# Reading an interface edit by edit: a minibinder on a beta-barrel protein

The surface this binder covers is a stretch of neighboring beta strands and the loops beside them. Greasy and aromatic side chains sit there next to exposed strand backbone, with lysines and asparagines toward one side. The target is an outer membrane protein beta-barrel domain-containing protein from unclassified Bacteroidota. The binder is a small protein of 67 residues. Structures and binding effects alike are computed, not measured: plausible, but only predictions.

Target sequence: MKQLITLFFILSLTQLVAQTDKVYILTSDFGYYYQHKDLADASYNVTGLRNYGEKYNALTFNFSAGKKLRNHFYYGVGICYSYDHEEINPDSDTPKVSGSYGYGTTIGFVNKNKTQQGISPLIFIQYFTDLSNRLSFATDFYMKYTFNKAKTSNIYYQPGIGVGTYLKGNENIKVTKKQYIIFGLQPMLRFNISKSVGIEFRFGLIEYTQKTKDDGEPVDRKTNGLEIGFKPENWLLGCYFKL

Starting binder: GEKLKKLLIIFIITQADGKEQIFIDRSDRLLTEEEQEKMREDGEKYFEYLKKFVEEDEKLTIIEIAY

The predicted pose of the binder on its target:
Amino acid sequence: MKQLITLFFILSLTQLVAQTDKVYILTSDFGYYYQHKDLADASYNVTGLRNYGEKYNALTFNFSAGKKLRNHFYYGVGICYSYDHEEINPDSDTPKVSGSYGYGTTIGFVNKNKTQQGISPLIFIQYFTDLSNRLSFATDFYMKYTFNKAKTSNIYYQPGIGVGTYLKGNENIKVTKKQYIIFGLQPMLRFNISKSVGIEFRFGLIEYTQKTKDDGEPVDRKTNGLEIGFKPENWLLGCYFKL
Amino acid sequence: GEKLKKLLIIFIITQADGKEQIFIDRSDRLLTEEEQEKMREDGEKYFEYLKKFVEEDEKLTIIEIAY
């Protein structure tokens, strides 16, 4: 997969450099988001206040190539790679043991790790307009098809014999593969460094997602969702080259 | 009222292959009605905690027995 993406990018650049006409645009965008929450609401008084942390990080790469269709419009193709990781684990400071003090016994807990990866070929139409000599606005209207793979590991812990000790019980590992078709809109601001090169900030998205394949539970037919996201987790920073 | 009872609260995650992960909270003495309600409230919070670990093809069940 990596080699194919690299080859596509190299071939695109080679072809565009051979032309002197500025009818093409190449774009590369990157997003990274990290969040750490201390979650203290798994409070069952038998086990004491159990602090646990939720960690989430996400990575996005976009690459695209477009051709000027007419004034104010490009059309083209692209590819998006996404990765995210979610982790829910107890806080190292906090396992409390009960059993004899009140009205309950020690109860177990769960560690969760989930990783997802997606690769999404896409097609797009881009509207663009100049706001000034240096500043422009653009928005992509795209259709993309996502191949997603998720791996979840839940490790179940039971109370041990000693105070504050736990025994590792069963581990439940699940791998699921899903496919989606996505229609979306993604606005951006561009700053022209030169006539041929600039930077762009994609500050949000509106996406309609329909699941088309699921190798997991056939009972769940949840298939559609609308996302409107203009938060930091949706931000991408990138560059564009006009050729 | 003031009926004293023991409580047993059982949480079961049924995995896709039919294996069960069982978590048990049992009072070690008779409880007042107020203590019973507090234990149930704590059990509801634990149920919400466990939901975070239930996959799409799994089931979470809660059983309460007062005696």

In the starting design, the binder meets the target with two strands, a helix and the loop after it. Phe11 and Phe23, on the strands, rest against the target's Ile107. On the helix, Tyr46 and Tyr49 combine ring contacts with hydrogen bonds to target backbone, and Phe53 sits against Ile88, Val110 and Lys112. In the loop, Glu56 and Asp57 pair with the target's Lys178 and Lys174. Each round below changes two binder residues in the working design, the best one so far.

## Round 1: Y49F and K52R

Both edits fall on the helix. Tyr49 lies against the target's Tyr52 and Phe109, and its side chain hydrogen-bonds to the backbone of Val110. Lys52 hydrogen-bonds to the target's Tyr52 and leans on Ile88.

Predicted affinity decreases sharply, and the starting design stays. The variant has no reliable predicted placement, so no new contacts can be read. One likely factor is that phenylalanine lacks the hydroxyl tyrosine uses to hydrogen-bond, though the arginine edit may share the blame.

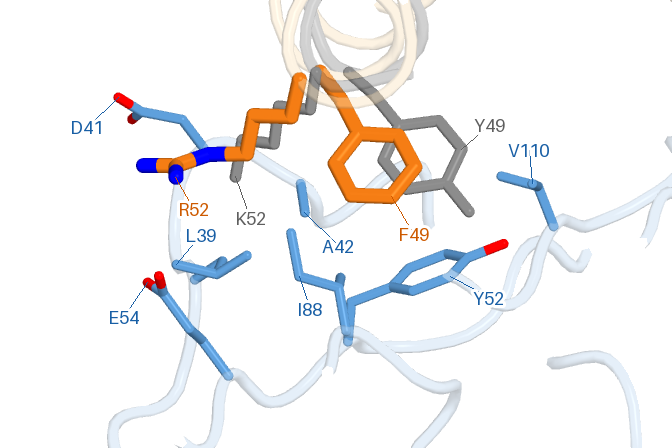
Y49F and K52R, old side chains gray and new ones orange, with target residues in blue: Leu39, Asp41, Ala42, Tyr52, Glu54, Ile88 and Val110. The close-ups each come from a single predicted structure, whose polar contacts are dashed; the text counts only contacts that most of the models share.

## Round 2: Q15F and D25Y

These edits are on the two strands. Gln15 touches the target's Asn172, while Asp25 sits near Val46, Gly104, Thr105 and Ile107 with little real contact.

The pair comes out ahead in the prediction and becomes the working design. Phe15 now reaches Tyr156 as well as Asn172, and Tyr25 lies firmly against all the residues Asp25 only neared. Larger aromatic side chains probably fill space the old ones left open, but the two edits cannot be separated.

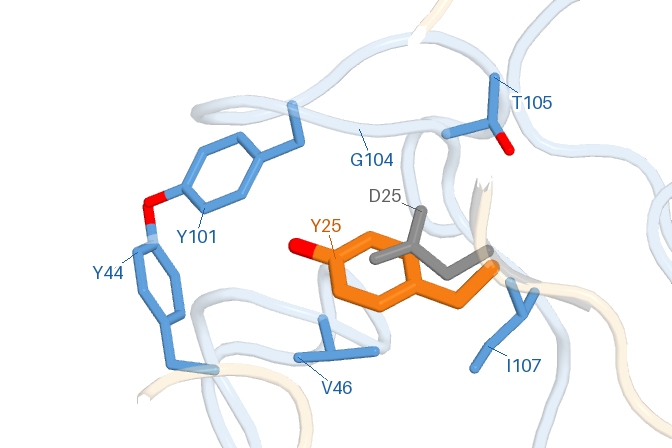
D25Y beside the target's Tyr44, Val46, Tyr101, Gly104, Thr105 and Ile107.

## Round 3: F11L and Y49H

Phe11 rests on the target's Ile107. Tyr49 contacts Ser43, Tyr52 and Phe109, with hydrogen bonds to Tyr52 and to the backbone of Val110.

The edits are predicted to destabilize the complex badly, so neither is kept. Again the model gives no dependable placement. Both new side chains are smaller than the old ones, which may cost packing, but the contacts cannot confirm it.

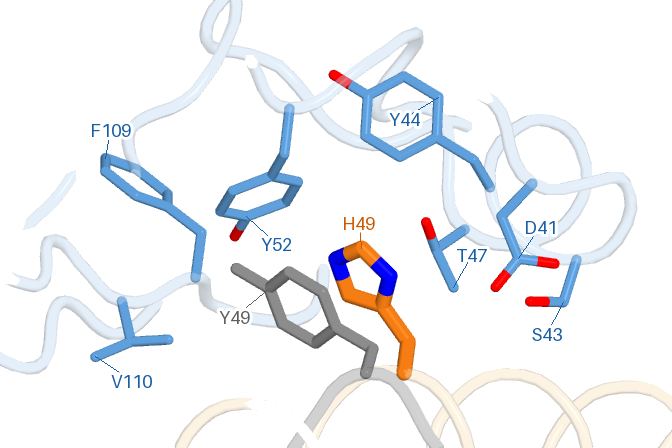
Y49H beside the target's Asp41, Ser43, Tyr44, Thr47, Tyr52, Phe109 and Val110.

## Round 4: Y25D and D42E

Y25D restores the starting residue at position 25, where Tyr25 covers Val46, Gly104, Thr105 and Ile107. On the helix, Asp42 touches the target's Val46.

Computed binding is essentially unchanged, and the working design keeps Tyr25 and Asp42. Asp25 holds on to Ile107 alone, while Glu42 reaches Tyr44 and Tyr101. The losses at one position may be offset by gains at the other, but the contacts do not settle it.

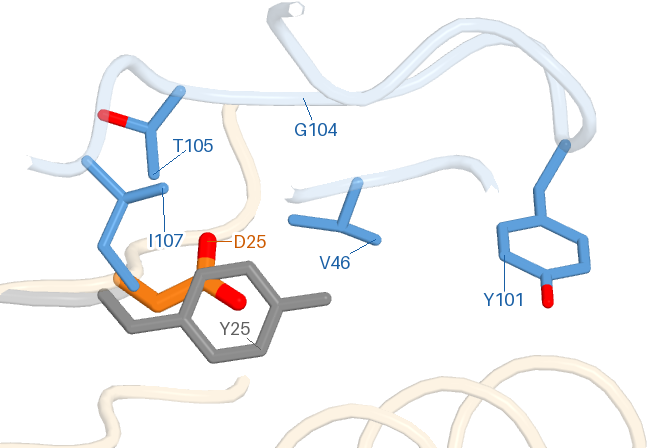
Y25D beside the target's Val46, Tyr101, Gly104, Thr105 and Ile107.

## Round 5: S27G and D28M

Both edits sit in the loop after the second strand. Ser27 lies near Tyr103 and Gly104 without much contact, and Asp28 hydrogen-bonds to the target's Ser100.

The modelled interface improves, and both edits are carried forward. Gly27 stays near the same residues. Met28 gives up the hydrogen bond and rests on Thr105 instead, while the backbone of the neighboring Arg26 now hydrogen-bonds to Thr105. Met28's longer, uncharged side chain may suit this spot better, though glycine's share is unknown.

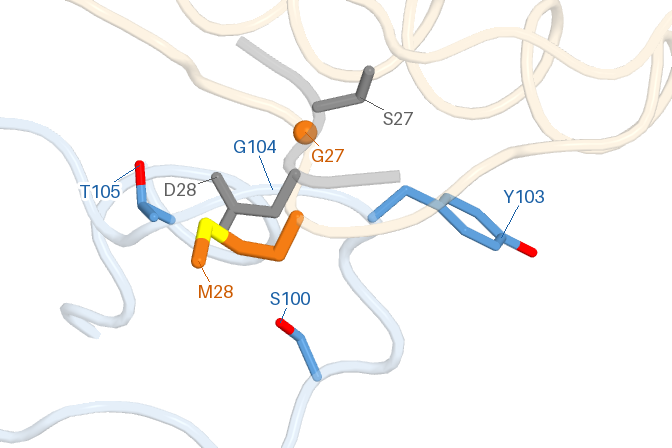
D28M and S27G beside the target's Ser100, Tyr103, Gly104 and Thr105.

## Round 6: M28I and Y46M

Met28 rests on Thr105. Tyr46, on the helix, contacts Val46, Thr47 and Ile107, and its side chain hydrogen-bonds to the backbone of Gly108.

Computed binding goes down, and the working design stands. Met46 keeps the greasy contacts but loses the hydrogen bond, as expected of a side chain with no hydroxyl. Ile28 moves to Gly104 and pairs backbone to backbone with Tyr103, so its part in the loss is unclear.

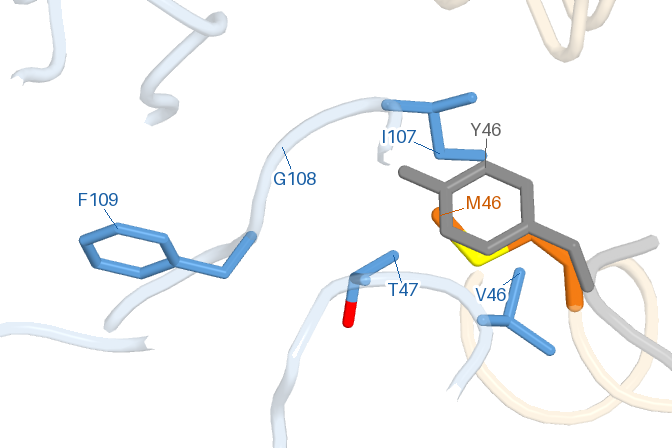
Y46M beside the target's Val46, Thr47, Ile107, Gly108 and Phe109.

## Round 7: G27N and E58V

Gly27 sits near Tyr103 and Gly104. Glu58, in the loop after the helix, hydrogen-bonds to the target's Asn172 and forms a salt bridge with Lys174.

The variant falls far behind in the prediction and is dropped. It has no trustworthy placement. Uncharged valine cannot form a salt bridge with Lys174, which is a plausible cost, but the asparagine edit came with it.

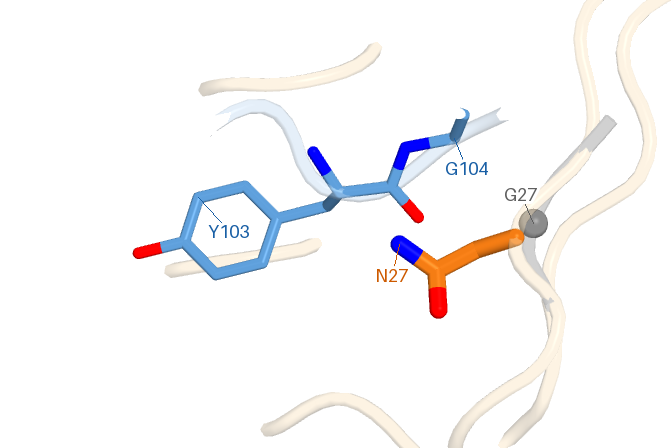
G27N laid onto the earlier design's pose, beside the target's Tyr103 and Gly104.

## Round 8: Y25D and E55W

Position 25 is tried as aspartate again, now in a different background. Tyr25 still covers Val46, Gly104, Thr105 and Ile107. Glu55, just past the helix, only grazes Thr152, Asn154 and Lys174.

Predicted affinity increases by a large margin, and both edits join the working design. The binder shifts on the surface. Asp25 now hydrogen-bonds to Ser100 and to the backbone of Gly99 and Ser100, while Trp55 spreads across Thr152, Lys174, Thr176 and the loop from Asp215 to Pro218. Phe11 and Phe23 regain Ile107, but Met28 loses Thr105. Trp55's broad surface probably helps, yet nothing here isolates it from Asp25.

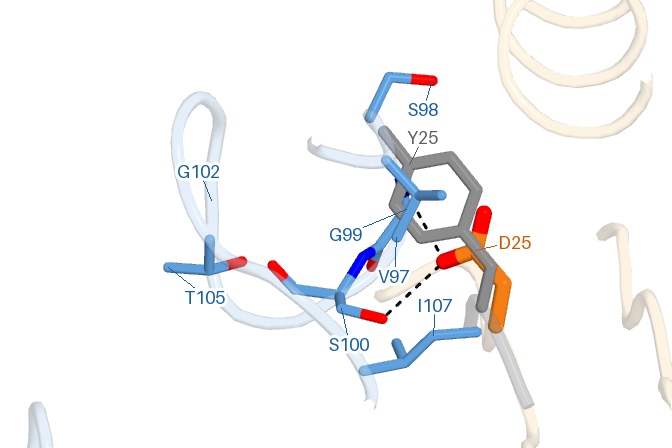
Y25D beside the target's Val97, Ser98, Gly99, Ser100, Gly102, Thr105 and Ile107.

## Round 9: F23Y and K52M

Phe23 packs among Ile107, Gly108, Tyr156 and Gln158 of the target. Lys52 now lies against Val219.

The pair is predicted to destabilize the complex strongly, and the working design is unchanged. No dependable placement emerges. The hydroxyl added at position 23 may fit poorly among close contacts, and the lost lysine charge could also matter.

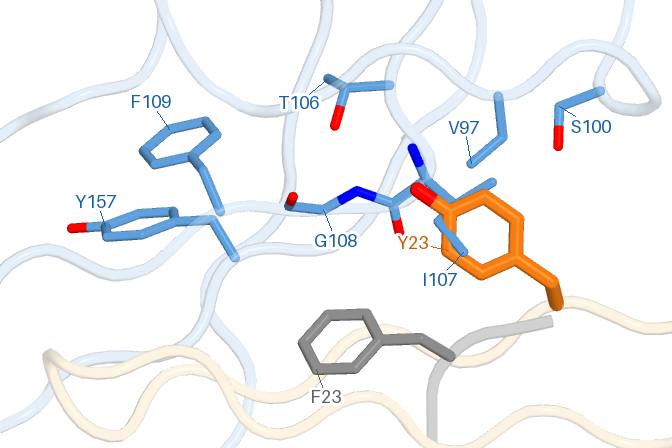
F23Y laid onto the earlier design's pose, beside the target's Val97, Ser100, Thr106, Ile107, Gly108, Phe109 and Tyr157.

## Round 10: D42S and Y46I

Asp42 touches Val97 and hydrogen-bonds to Ser98, both side chain and backbone. Tyr46 rests on Val97 and Ile107 and hydrogen-bonds to the backbone of Gly108.

The modelled interface deteriorates, so both old residues remain. The binder shifts: Ser42 bonds to the backbone of Ser100 instead, and Ile46 touches Leu49, Gly99 and Ile107. Isoleucine, like methionine before it, cannot replace tyrosine's hydrogen bond, a likely part of the loss.

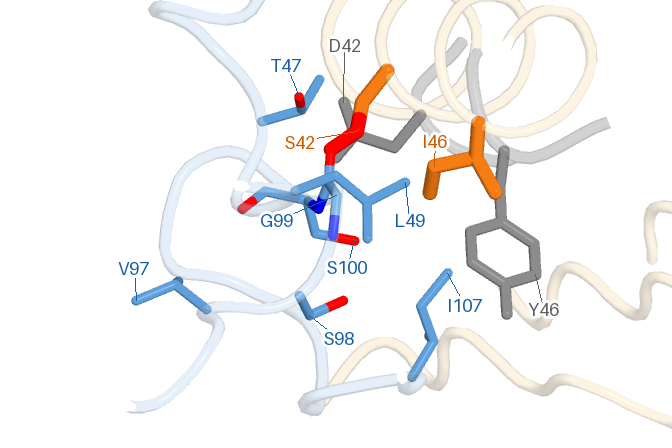
Y46I and D42S beside the target's Thr47, Leu49, Val97, Ser98, Gly99, Ser100 and Ile107.

## Round 11: Y46G and K52E

Tyr46 makes the contacts just described, and Lys52 rests on Val219.

Computed binding drops steeply, and neither edit is kept. The model finds no reliable placement. Glycine has no side chain to supply either the packing or the hydrogen bond, which probably hurts, while K52E also reverses a charge.

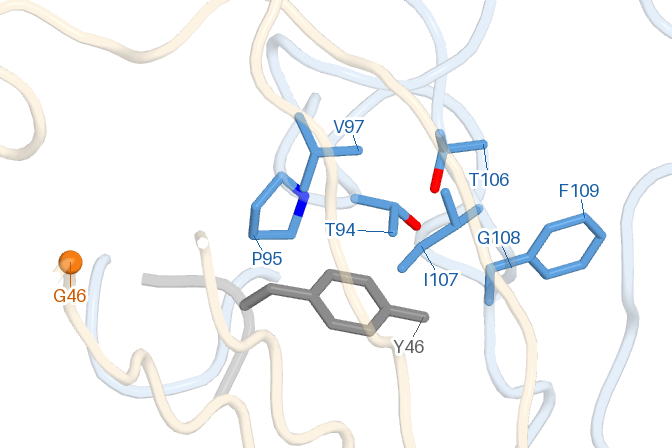
Y46G laid onto the earlier design's pose, beside the target's Thr94, Pro95, Val97, Thr106, Ile107, Gly108 and Phe109.

## Round 12: F11M and I24V

Phe11 rests on Ile107. Ile24, on the second strand, comes close to Ser100 and Ile107 without firm contact.

The variant comes out behind in the prediction, and the working design holds. Met11 keeps no lasting contact with the target, and Val24 is only near Ile107. Asp25 also loses its hydrogen bonds to Ser100. Losing the aromatic ring at position 11 is a reasonable suspect, not a proven one.

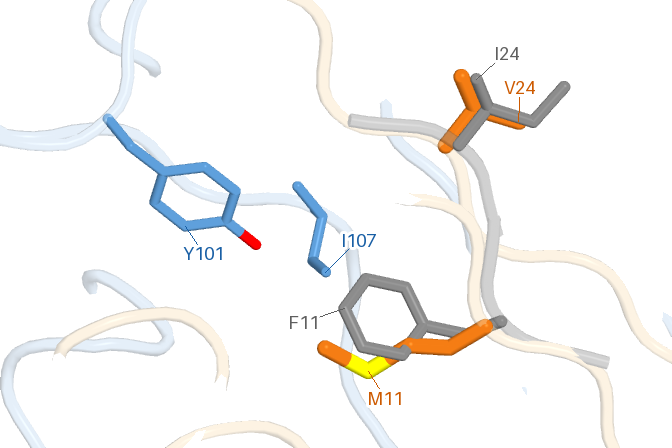
I24V and F11M beside the target's Tyr101 and Ile107.

## Round 13: Q21E and F53Y

Gln21 touches Tyr156 and hydrogen-bonds to Asn170, both side chain and backbone. Phe53 packs against Val110, Lys112 and Asn154, while its backbone bonds to Asn154 and Tyr156.

Predicted affinity falls heavily, and both edits are discarded. There is no placement to trust. Glutamate brings a negative charge where a neutral side chain sat, and tyrosine adds a polar group to a greasy contact; either could contribute.

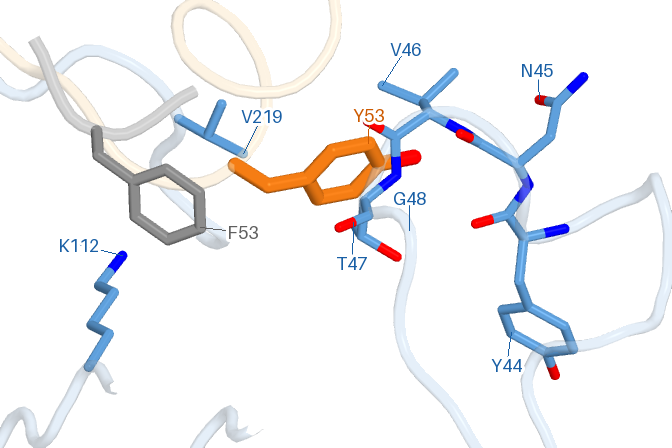
F53Y laid onto the earlier design's pose, beside the target's Tyr44, Asn45, Val46, Thr47, Gly48, Lys112 and Val219.

## Round 14: K52Y and F53M

Lys52 rests on Val219, and Phe53 has the contacts given in the previous round.

The complex is predicted to be much less stable, so the working design stays. This time a placement is available, and it has shifted. The binder's new Tyr52 touches Ile88, and Met53 keeps Val110 and Lys112 while adding Ile88. Elsewhere, Asp25 loses Val97 and Ile22 loses its backbone bond to Gln158. These changes do not fully explain so large a drop.

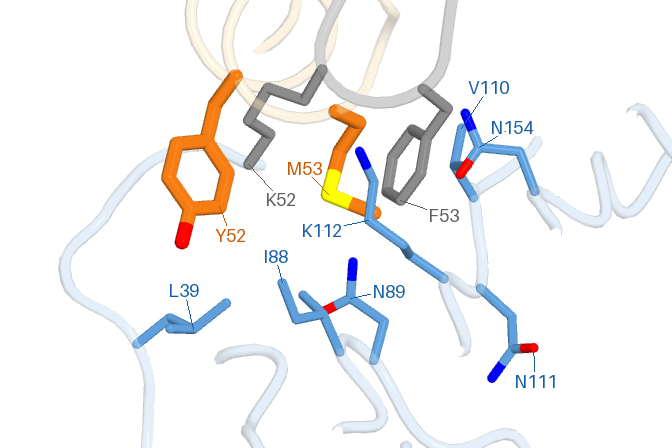
F53M and K52Y beside the target's Leu39, Ile88, Asn89, Val110, Asn111, Lys112 and Asn154.

## Round 15: D25N and Y49F

Asp25 touches Val97, Gly99 and Ile107 and hydrogen-bonds to Ser100 and to the backbone of Gly99 and Ser100. Tyr49 contacts Thr94, Pro95 and Phe109 and hydrogen-bonds to the backbone of Val110.

Computed binding goes down by a wide margin, and neither edit is adopted. The binder shifts again. Asn25 is left merely near Thr105 and Ile107, while Phe49 moves to Leu49 and Tyr52 without the hydrogen bond. Losing aspartate's charge and tyrosine's hydroxyl may both count.

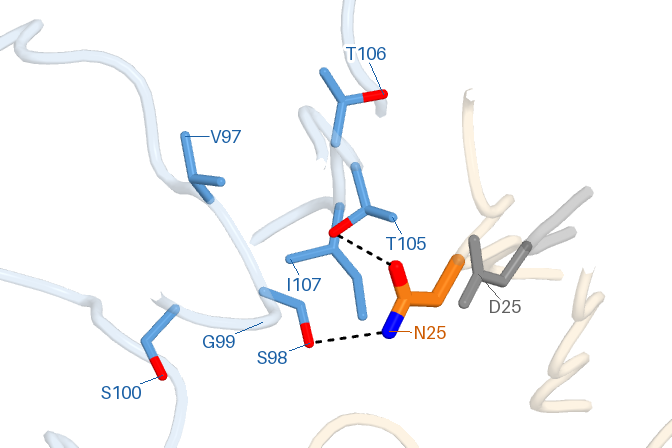
D25N beside the target's Val97, Ser98, Gly99, Ser100, Thr105, Thr106 and Ile107.

## The overall best design

The best design is the one that emerged from the round of Y25D and E55W. It differs from the start by Q15F, S27G, D28M and E55W, since position 25 has returned to aspartate. Its predicted binding is far better than the starting design's.

Final binder: GEKLKKLLIIFIITFADGKEQIFIDRGMRLLTEEEQEKMREDGEKYFEYLKKFVWEDEKLTIIEIAY

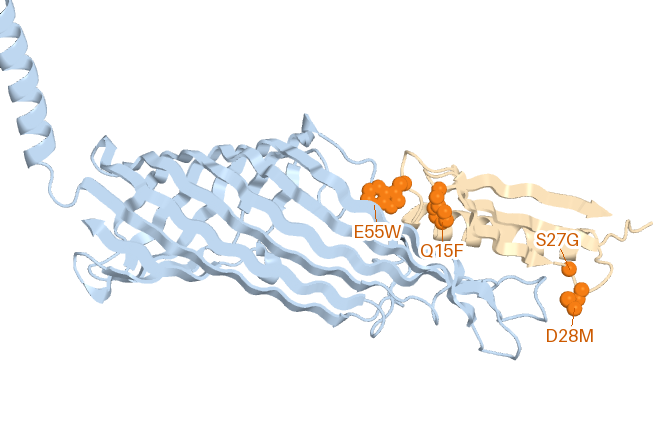
The whole final complex, target pale blue and binder pale orange, with side chains that differ from the start as orange spheres.

## What this target wants from a binder

The predictions favor an aromatic, greasy face on the strands. Phe11 and Phe23 cover the target's Ile107, and Phe15 and Phe23 cover Tyr156. Smaller side chains at position 11 and a tyrosine at position 23 both came with losses. Beside them, neutral Gln21 suits Asn170.

On the helix, positions 46 and 49 favor tyrosine, which can pack and also hydrogen-bond to the backbone of Gly108 and Val110. Every replacement tried at either position fared worse, though always alongside another edit. The same caution applies to Phe53 and Lys52, where no substitute helped.

Near the loop from Val97 to Ser100, Asp42 and Asp25 offer hydrogen bonds. Position 25 depends on its surroundings: tyrosine accompanied an early gain, while aspartate belongs to the best design. At the far edge, a broad Trp55 beside Lys174 and the loop from Asp215 to Pro218 looks favorable, with Asp57 and Glu58 supplying negative charge to Lys174. Gly27 and Met28 came in with a gain, but Met28 has no clear contact in the final model, so their role remains open.

What the predictions advise against is trimming the aromatic side chains, removing the tyrosine hydroxyls that reach target backbone, or giving up the acidic groups near Lys174. Because edits came in pairs, these are patterns to test one at a time, not settled rules.